The target was the bacterial large ribosomal subunit protein uL24.

Target sequence: MKIKKGDTVKVIAGKDRGKTGKVVKSLPREQRVVVEGVNIVTKHVKPKGPQEPGGLTKVENPIHVSNVMYYDEKTKKGTRIGYRFEDGKKVRYKKSDGSTIK

Starting minibinder sequence: SSEEVLEAFIEVVRNGASTKELIAVYDAMSEEDLESSVKLFVKNVPSFEKFLEYFKVAVKYYDEDQLDEIAELAAKKLGKGAQIEAWKILIAD

The predicted pose of the binder on its target:
């Protein structure tokens, strides 16, 4: 899975299409990521006192990586990414312009 | 139970068990167990050939940072060729 924790991604399909957010968790087994502010669902949480009354809360659920694309913040566009060797090291690169992702 | 899962992982890897047995142990792991298994994988793998066989399975479970660490550790234990071949597997996947 080429998308990793810490990347900014753009949602390209589904109800959240057009949103961008930071990947906060990756789930390689499922080919899914948790993206900040994306795929928010309501979850039932047990009350734990006055400052945590419980009830319904909102959390980000995982989304499949096929629904996201790496987001290039400089160009404000999504791009596909690939792997290549540079100086004997594996690096990720943006297919849009061939530049390396650090 | 994490100790039991990680001990099973060590035993499977050290003995060069089938990839079917390796998959079964990975499927039992929590995310914390997976993180703990990163160093145990390379430490216990018995050969260069088994490392590559197992790495084809591992790419389905670990994230990129974990796979980078595995490949770096493999370079130290098994030689730089192990890291290069691991990256060829990842790029082909």
């Amino acid at each position: 899975m080429k998308i990793k924790k810490g990347d900014t991604v753009k949602v390209i399909a589904g109800k959240d299409r057009g949103k961008t957010g930071k990947v906060v968790k990756s789930l390689p087994r499922e080919q899914r990521v948790v993206v900040e502010g994306v795929n928010i669902v309501t979850k039932h949480v047990k009350p734990k006192g006055p400052q945590e009354p419980g009830g319904l809360t909102k959390v980000e659920n995982p989304i499949h990586v096929s629904n996201v694309m790496y987001y290039d913040e400089k160009t404000k566009k999504g791009t596909r990414i690939g792997y290549r060797f540079e100086d004997g090291k594996k690096v990720r690169y943006k297919k849009s312009d061939g530049s390396t992702i650090k | 139970s994490s100790e039991e899962v990680l001990e099973a992982f060590i035993e499977v890897v050290r003995n060069g068990a089938s990839t079917k047995e390796l998959i079964a142990v990975y499927d039992a792991m929590s995310e914390e167990d997976l993180e703990s298994s990163v160093k145990l994988f390379v430490k216990n793998v018995p050969s260069f050939e088994k490392f590559l066989e197992y790495f084809k399975v591992a790419v389905k479970y670990y994230d990129e940072d974990q796979l980078d660490e595995i490949a770096e550790l493999a370079a130290k234990k098994l030689g730089k060729g192990a890291q290069i071949e691991a990256w060829k597997i990842l790029i082909a996947d």

Every structure and binding outcome described here was computed rather than measured.

With D68L, the binder was predicted to form its complex less readily than the starting design, which served as the reference. The substitution traded a carboxylate in helix 5 for a hydrophobic side chain. Neither sequence could be placed reliably on the target, so there were no contacts to explain the difference, and D68 was retained.

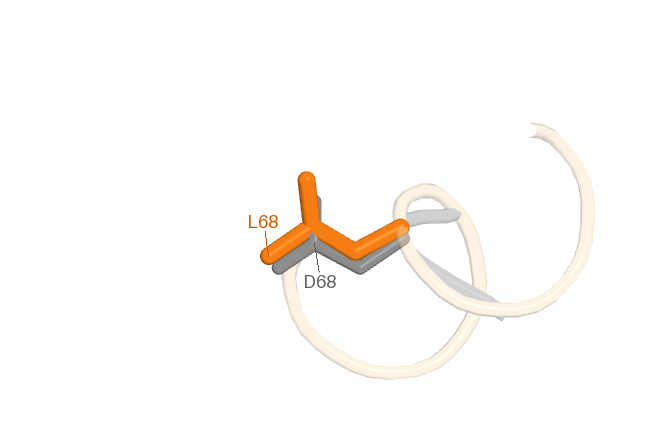
Binder substitution D68L is shown with the old binder laid onto the new pose, the old side chain gray and the new one orange; target residues, blue in close-ups, are too distant to appear. The close-ups each come from a single predicted structure, whose polar contacts are dashed; the text counts only contacts that most of the models share.

The D63E+D68S variant reduced predicted binding relative to the reference. It lengthened an acidic side chain in the loop before helix 5 and removed a negative charge from the helix itself. The binding mode remained uncertain, and the cost could not be assigned to either substitution. Both were dropped.

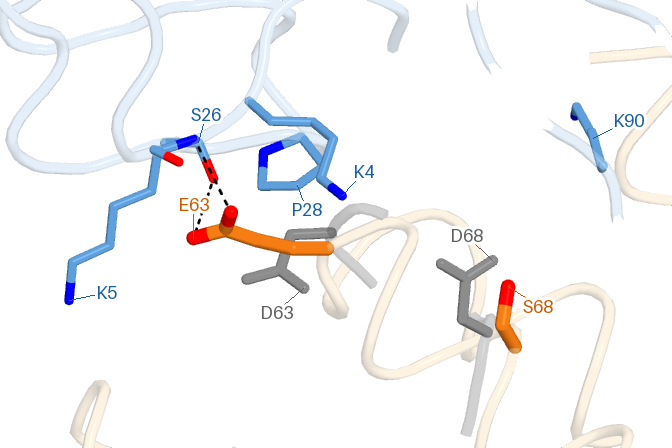
Binder substitutions D63E+D68S are shown with target K4, K5, S26, P28 and K90.

Y62L gave a binder modelled as looser than the reference. Leucine kept this loop position hydrophobic but gave up the aromatic ring and its hydroxyl. Without a trustworthy pose for either version, I could not tell whether that mattered to the interface or to the loop's own shape. The tyrosine stayed.

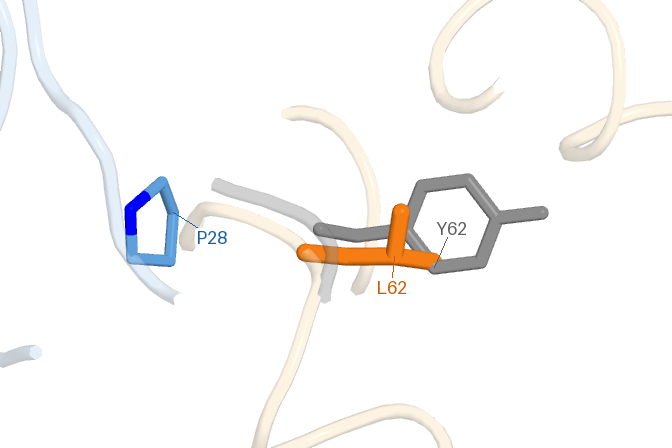
Binder substitution Y62L is shown with target P28.

For E64R+D68N, computed affinity was lower than for the reference, and the pair was set aside. One acid in helix 5 became a base and another a neutral amide, making that stretch considerably less negative. Such a change could be unwelcome near a basic target surface, although neither design docked clearly enough to show it.

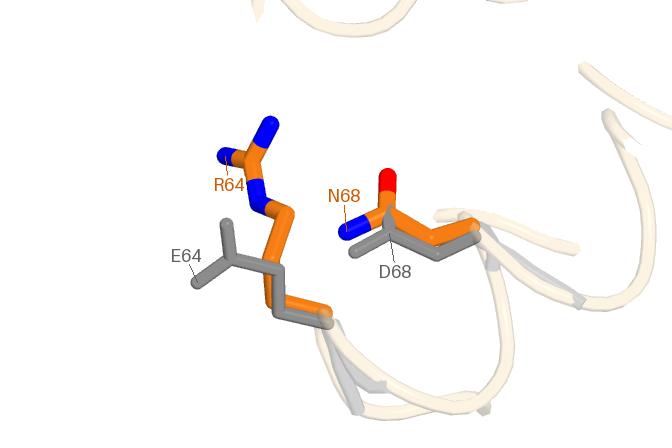
Binder substitutions E64R+D68N are shown with the old binder laid onto the new pose and no target residue near enough to draw.

Introducing E31A+L90M impaired predicted binding. The first substitution removed an acid from helix 3, and the second replaced a branched hydrophobic side chain in helix 6 with a more flexible one. The binder's position was still unresolved, leaving no structural explanation, and neither was kept.

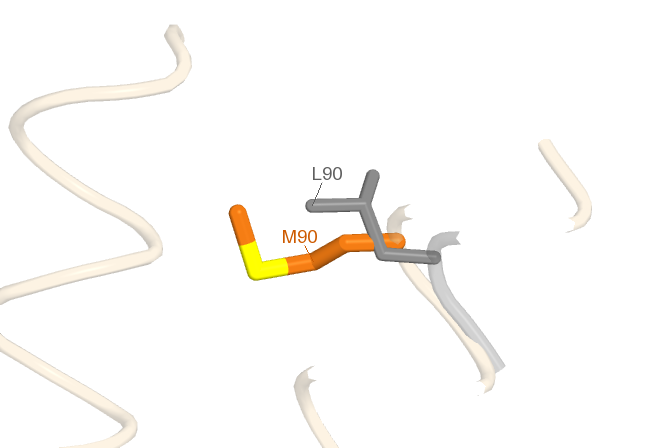
Binder substitution L90M is shown with the old binder laid onto the new pose and no target residue in range.

With K20R+E64Y, the complex was expected to form less readily, so the reference stood. K20R preserved the positive charge in helix 2, whereas E64Y exchanged an acid in helix 5 for a bulky neutral ring. The latter was the larger chemical change, but it was not tested alone, and no dependable contacts emerged.

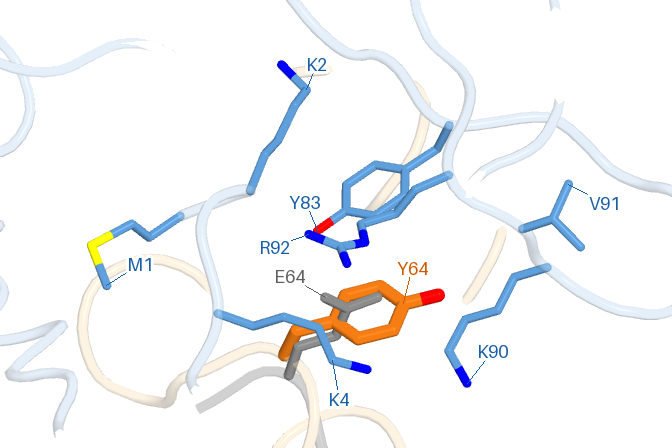
Binder substitution E64Y is shown with target M1, K2, K4, Y83, K90, V91 and R92.

The E31W variant weakened modelled binding and was discarded. An indole in helix 3 offered much more surface to bury than the glutamate had, but that generally helps only where a complementary surface receives it. This binder, like the reference, found no well-defined site.

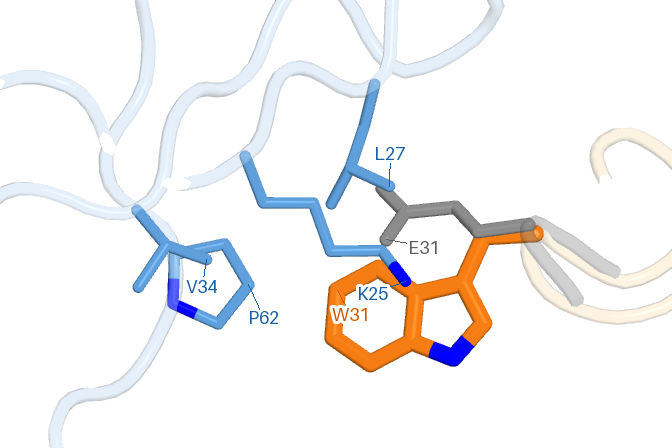
Binder substitution E31W is shown with target K25, L27, V34 and P62, with the old binder laid onto the new pose.

D63N produced a binder predicted to be looser than the reference. Asparagine nearly matched the loop aspartate in size while removing its charge. Charge alone was not an established explanation, since the earlier variant with glutamate here had also lost ground, albeit alongside a second substitution. The poses were too uncertain to say more, and D63 remained.

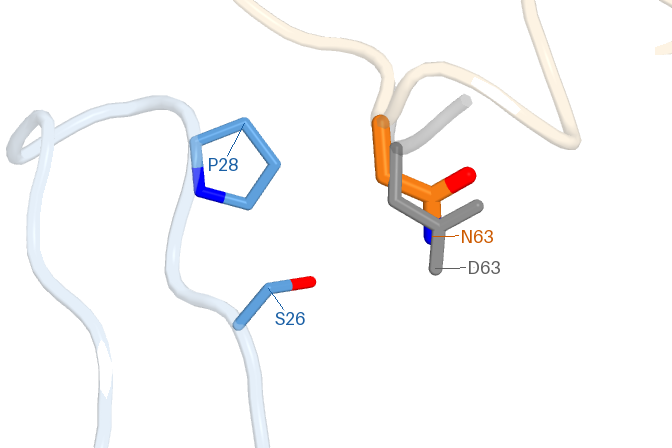
Binder substitution D63N is shown with target S26 and P28.

For E31D+Y61F, predicted affinity was lower than for the reference. The substitutions shortened the acid in helix 3 by a methylene and took the hydroxyl off an aromatic residue in helix 4. No reliable interface was available to separate their effects, and the pair was not carried forward.

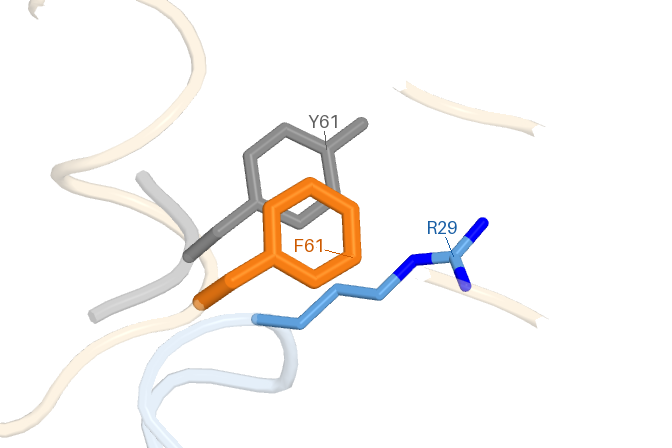
Binder substitution Y61F is shown with target R29.

Introducing L34N improved predicted binding, and this variant became the reference. The binder now adopted a credible pose, with N34 in helix 3 resting against R29 in a helix of the target. A small polar amide may have been a better neighbour for the arginine than leucine was. The contact was one of packing, however, with no hydrogen bond assigned, and the leucine had no dependable pose for comparison. The substitution could also have acted indirectly, by changing how helix 3 sat within the binder.

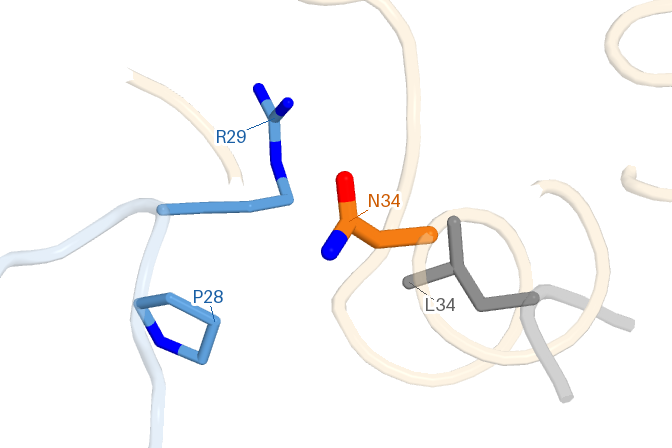
Binder substitution L34N is shown with target P28 and R29.

With M29F added to the L34N reference, the complex was predicted to form about as readily as before. Binder M29, in a loop, had made a hydrogen bond through its backbone to target R29, whereas the phenylalanine only grazed that arginine. A side-chain substitution could thus disturb a main-chain interaction, presumably by shifting the loop. The unchanged outcome suggested that this bond was dispensable or its loss compensated. Methionine was retained.

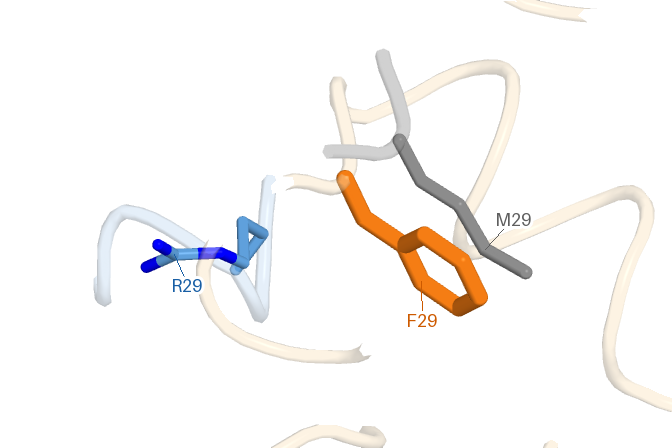
Binder substitution M29F is shown with target R29.

The W87V+L90I variant sharply reduced predicted binding and was rejected. In the reference, both residues projected from helix 6 onto the target's strands, W87 lying against target F85 and K90, and L90 against target Y83 and K90. After the substitutions, the binder no longer had a defined pose. Aromatic rings and the aliphatic stem of a lysine make good partners for a broad indole, and valine could hardly cover the same area. Both new residues were also beta-branched, which tends to be less favourable in a helix. Lost packing was a plausible cause, though the variant did not separate the two positions.

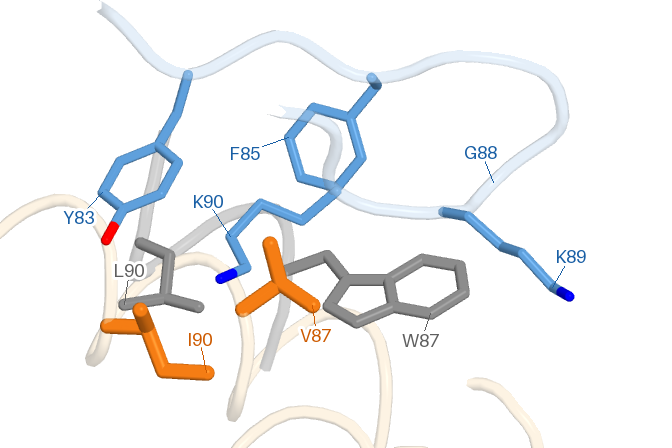
Binder substitutions W87V+L90I are shown with target Y83, F85, G88, K89 and K90.

Q66I gave a binder modelled as far looser than the reference. The glutamine, in helix 5, had made only a glancing contact with target P28, yet with isoleucine the whole docking arrangement became uncertain. So slight a contact did not explain so large a loss. Perhaps a beta-branched hydrophobic residue disturbed the beginning of the helix, close to where binder E64 engaged the target. Q66 stayed.

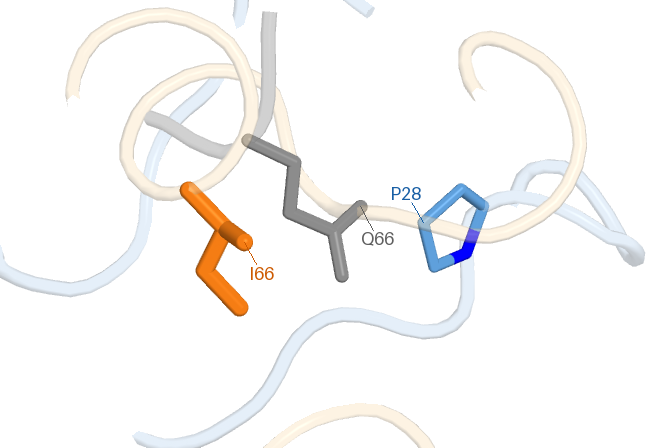
Binder substitution Q66I is shown with target P28.

For E31D+E64D, computed affinity was higher, and both substitutions joined L34N in the reference. Binder E64 had already been deeply engaged, with a main-chain hydrogen bond to the backbone of target M1, packing against target K4, Y83 and R92, and salt bridges to target K4, K90 and R92. D64 preserved all of these and added a hydrogen bond to target Y83. The shorter side chain appeared to hold the same charge in a better position within this basic cluster.

In helix 3, the change removed contacts. Binder E31 had lain against target L27 and R29 and hydrogen-bonded to the backbone of target R29 and E30. D31 kept only the packing with L27, and like the glutamate it sat near the negative charge of target E30. The backbone hydrogen bond from binder D27 to target R29 also disappeared. These contacts made E64D the more plausible source of the gain, but neither substitution was tested alone, so the improvement belonged to the pair.

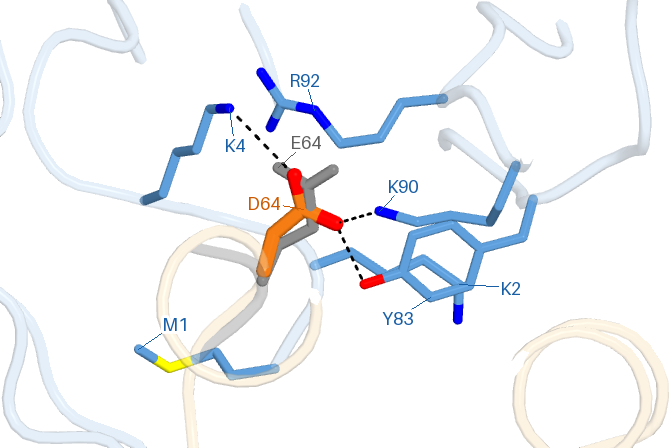
Binder substitution E64D is shown with target M1, K2, K4, Y83, K90 and R92.

Introducing W87Y severely impaired predicted binding. In the reference, the tryptophan in helix 6 spread across target F85, K89 and K90; with tyrosine, the binder could no longer be placed with confidence. This variant isolated position 87 and showed that an aromatic ring was not in itself sufficient. Together with the earlier valine-containing variant, it suggested that the size and shape of the indole were needed to span the phenylalanine and the lysine stems. W87 was kept.

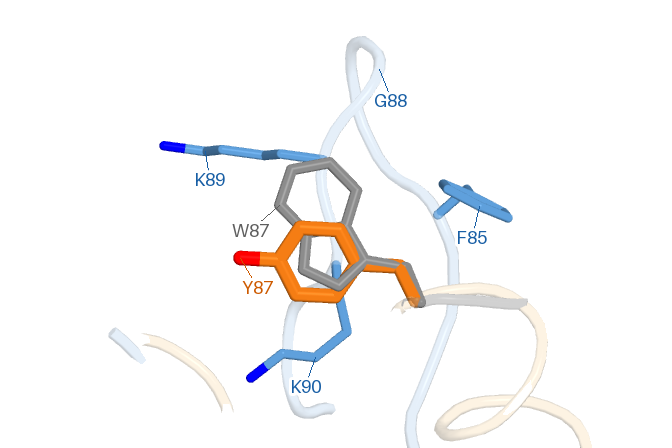
Binder substitution W87Y is shown in an overlay with target F85, G88, K89 and K90.

With V59S+L78F, the complex was predicted to form more readily, and this variant became the reference. Serine at position 59 in helix 4 only brushed target M1, as valine had, and position 78 in helix 5 made no persistent target contact as either leucine or phenylalanine. Their own contacts therefore did not explain the gain. Elsewhere, binder N34 recovered its packing against target R29, which had lapsed in the preceding reference. A small rearrangement of the binder's helices might have been responsible, but it could not be traced to either substitution.

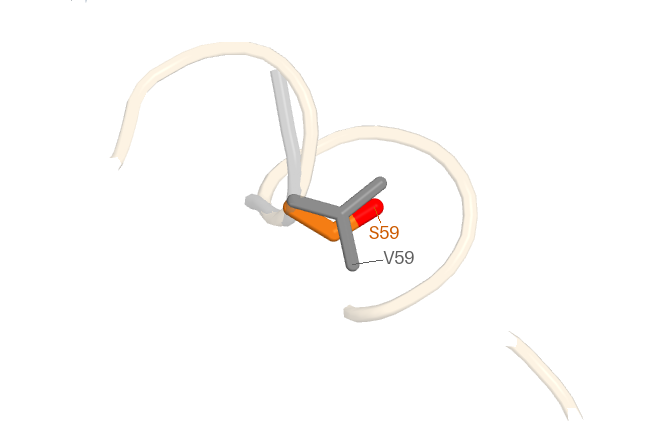
Binder substitution V59S is shown with no target residue close enough to draw.

The best design overall carried E31D+L34N+V59S+E64D+L78F. It was predicted to bind far better than the starting design, and its modelled interface was well defined.

Final sequence: SSEEVLEAFIEVVRNGASTKELIAVYDAMSDEDNESSVKLFVKNVPSFEKFLEYFKVASKYYDDDQLDEIAELAAKKFGKGAQIEAWKILIAD

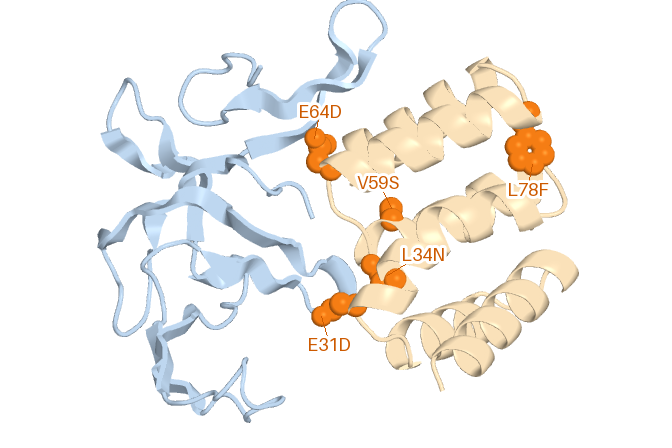
The whole final complex is shown with the target pale blue, the binder pale orange and the side chains that differ from the start as orange spheres.

Taken together, the predictions favoured a binder that met three patches on uL24. At the basic cluster of target K4, K90 and R92, they favoured acids in helix 5. Binder D64 formed salt bridges with all three and hydrogen-bonded to target Y83, while binder D65 paired with target K4 and binder D68 with target K90. Every variant that removed the acid at position 64 or 68 fared worse, which fitted this arrangement, although those comparisons lacked reliable poses and mostly involved paired substitutions. Just before that helix, binder Y62 made a backbone hydrogen bond with target M1, and binder D63 hydrogen-bonded to target S26 and lay against target P28.

On the strands bearing target Y83 and F85, the predictions favoured large hydrophobic side chains from helix 6. Tryptophan at binder position 87 was the clearest requirement. Around it, binder L90 contacted target Y83, binder K88 contacted target F85, and binder I91 covered target Y83, R84 and F85.

Around target R29, the favoured surface was more polar. It combined the small amide of binder N34 and the ring of binder Y61 with backbone hydrogen bonds from binder M29 and D27, the latter restored in the final model. Nearby, binder D31 packed against target L27 despite the neighbouring charge of target E30, and the backbone of binder K60 bonded to target Q31. The predictions argued against neutralising or reversing the acids facing the basic cluster, shrinking W87 even to another aromatic residue, or replacing binder Q66 with isoleucine, however peripheral that glutamine looked.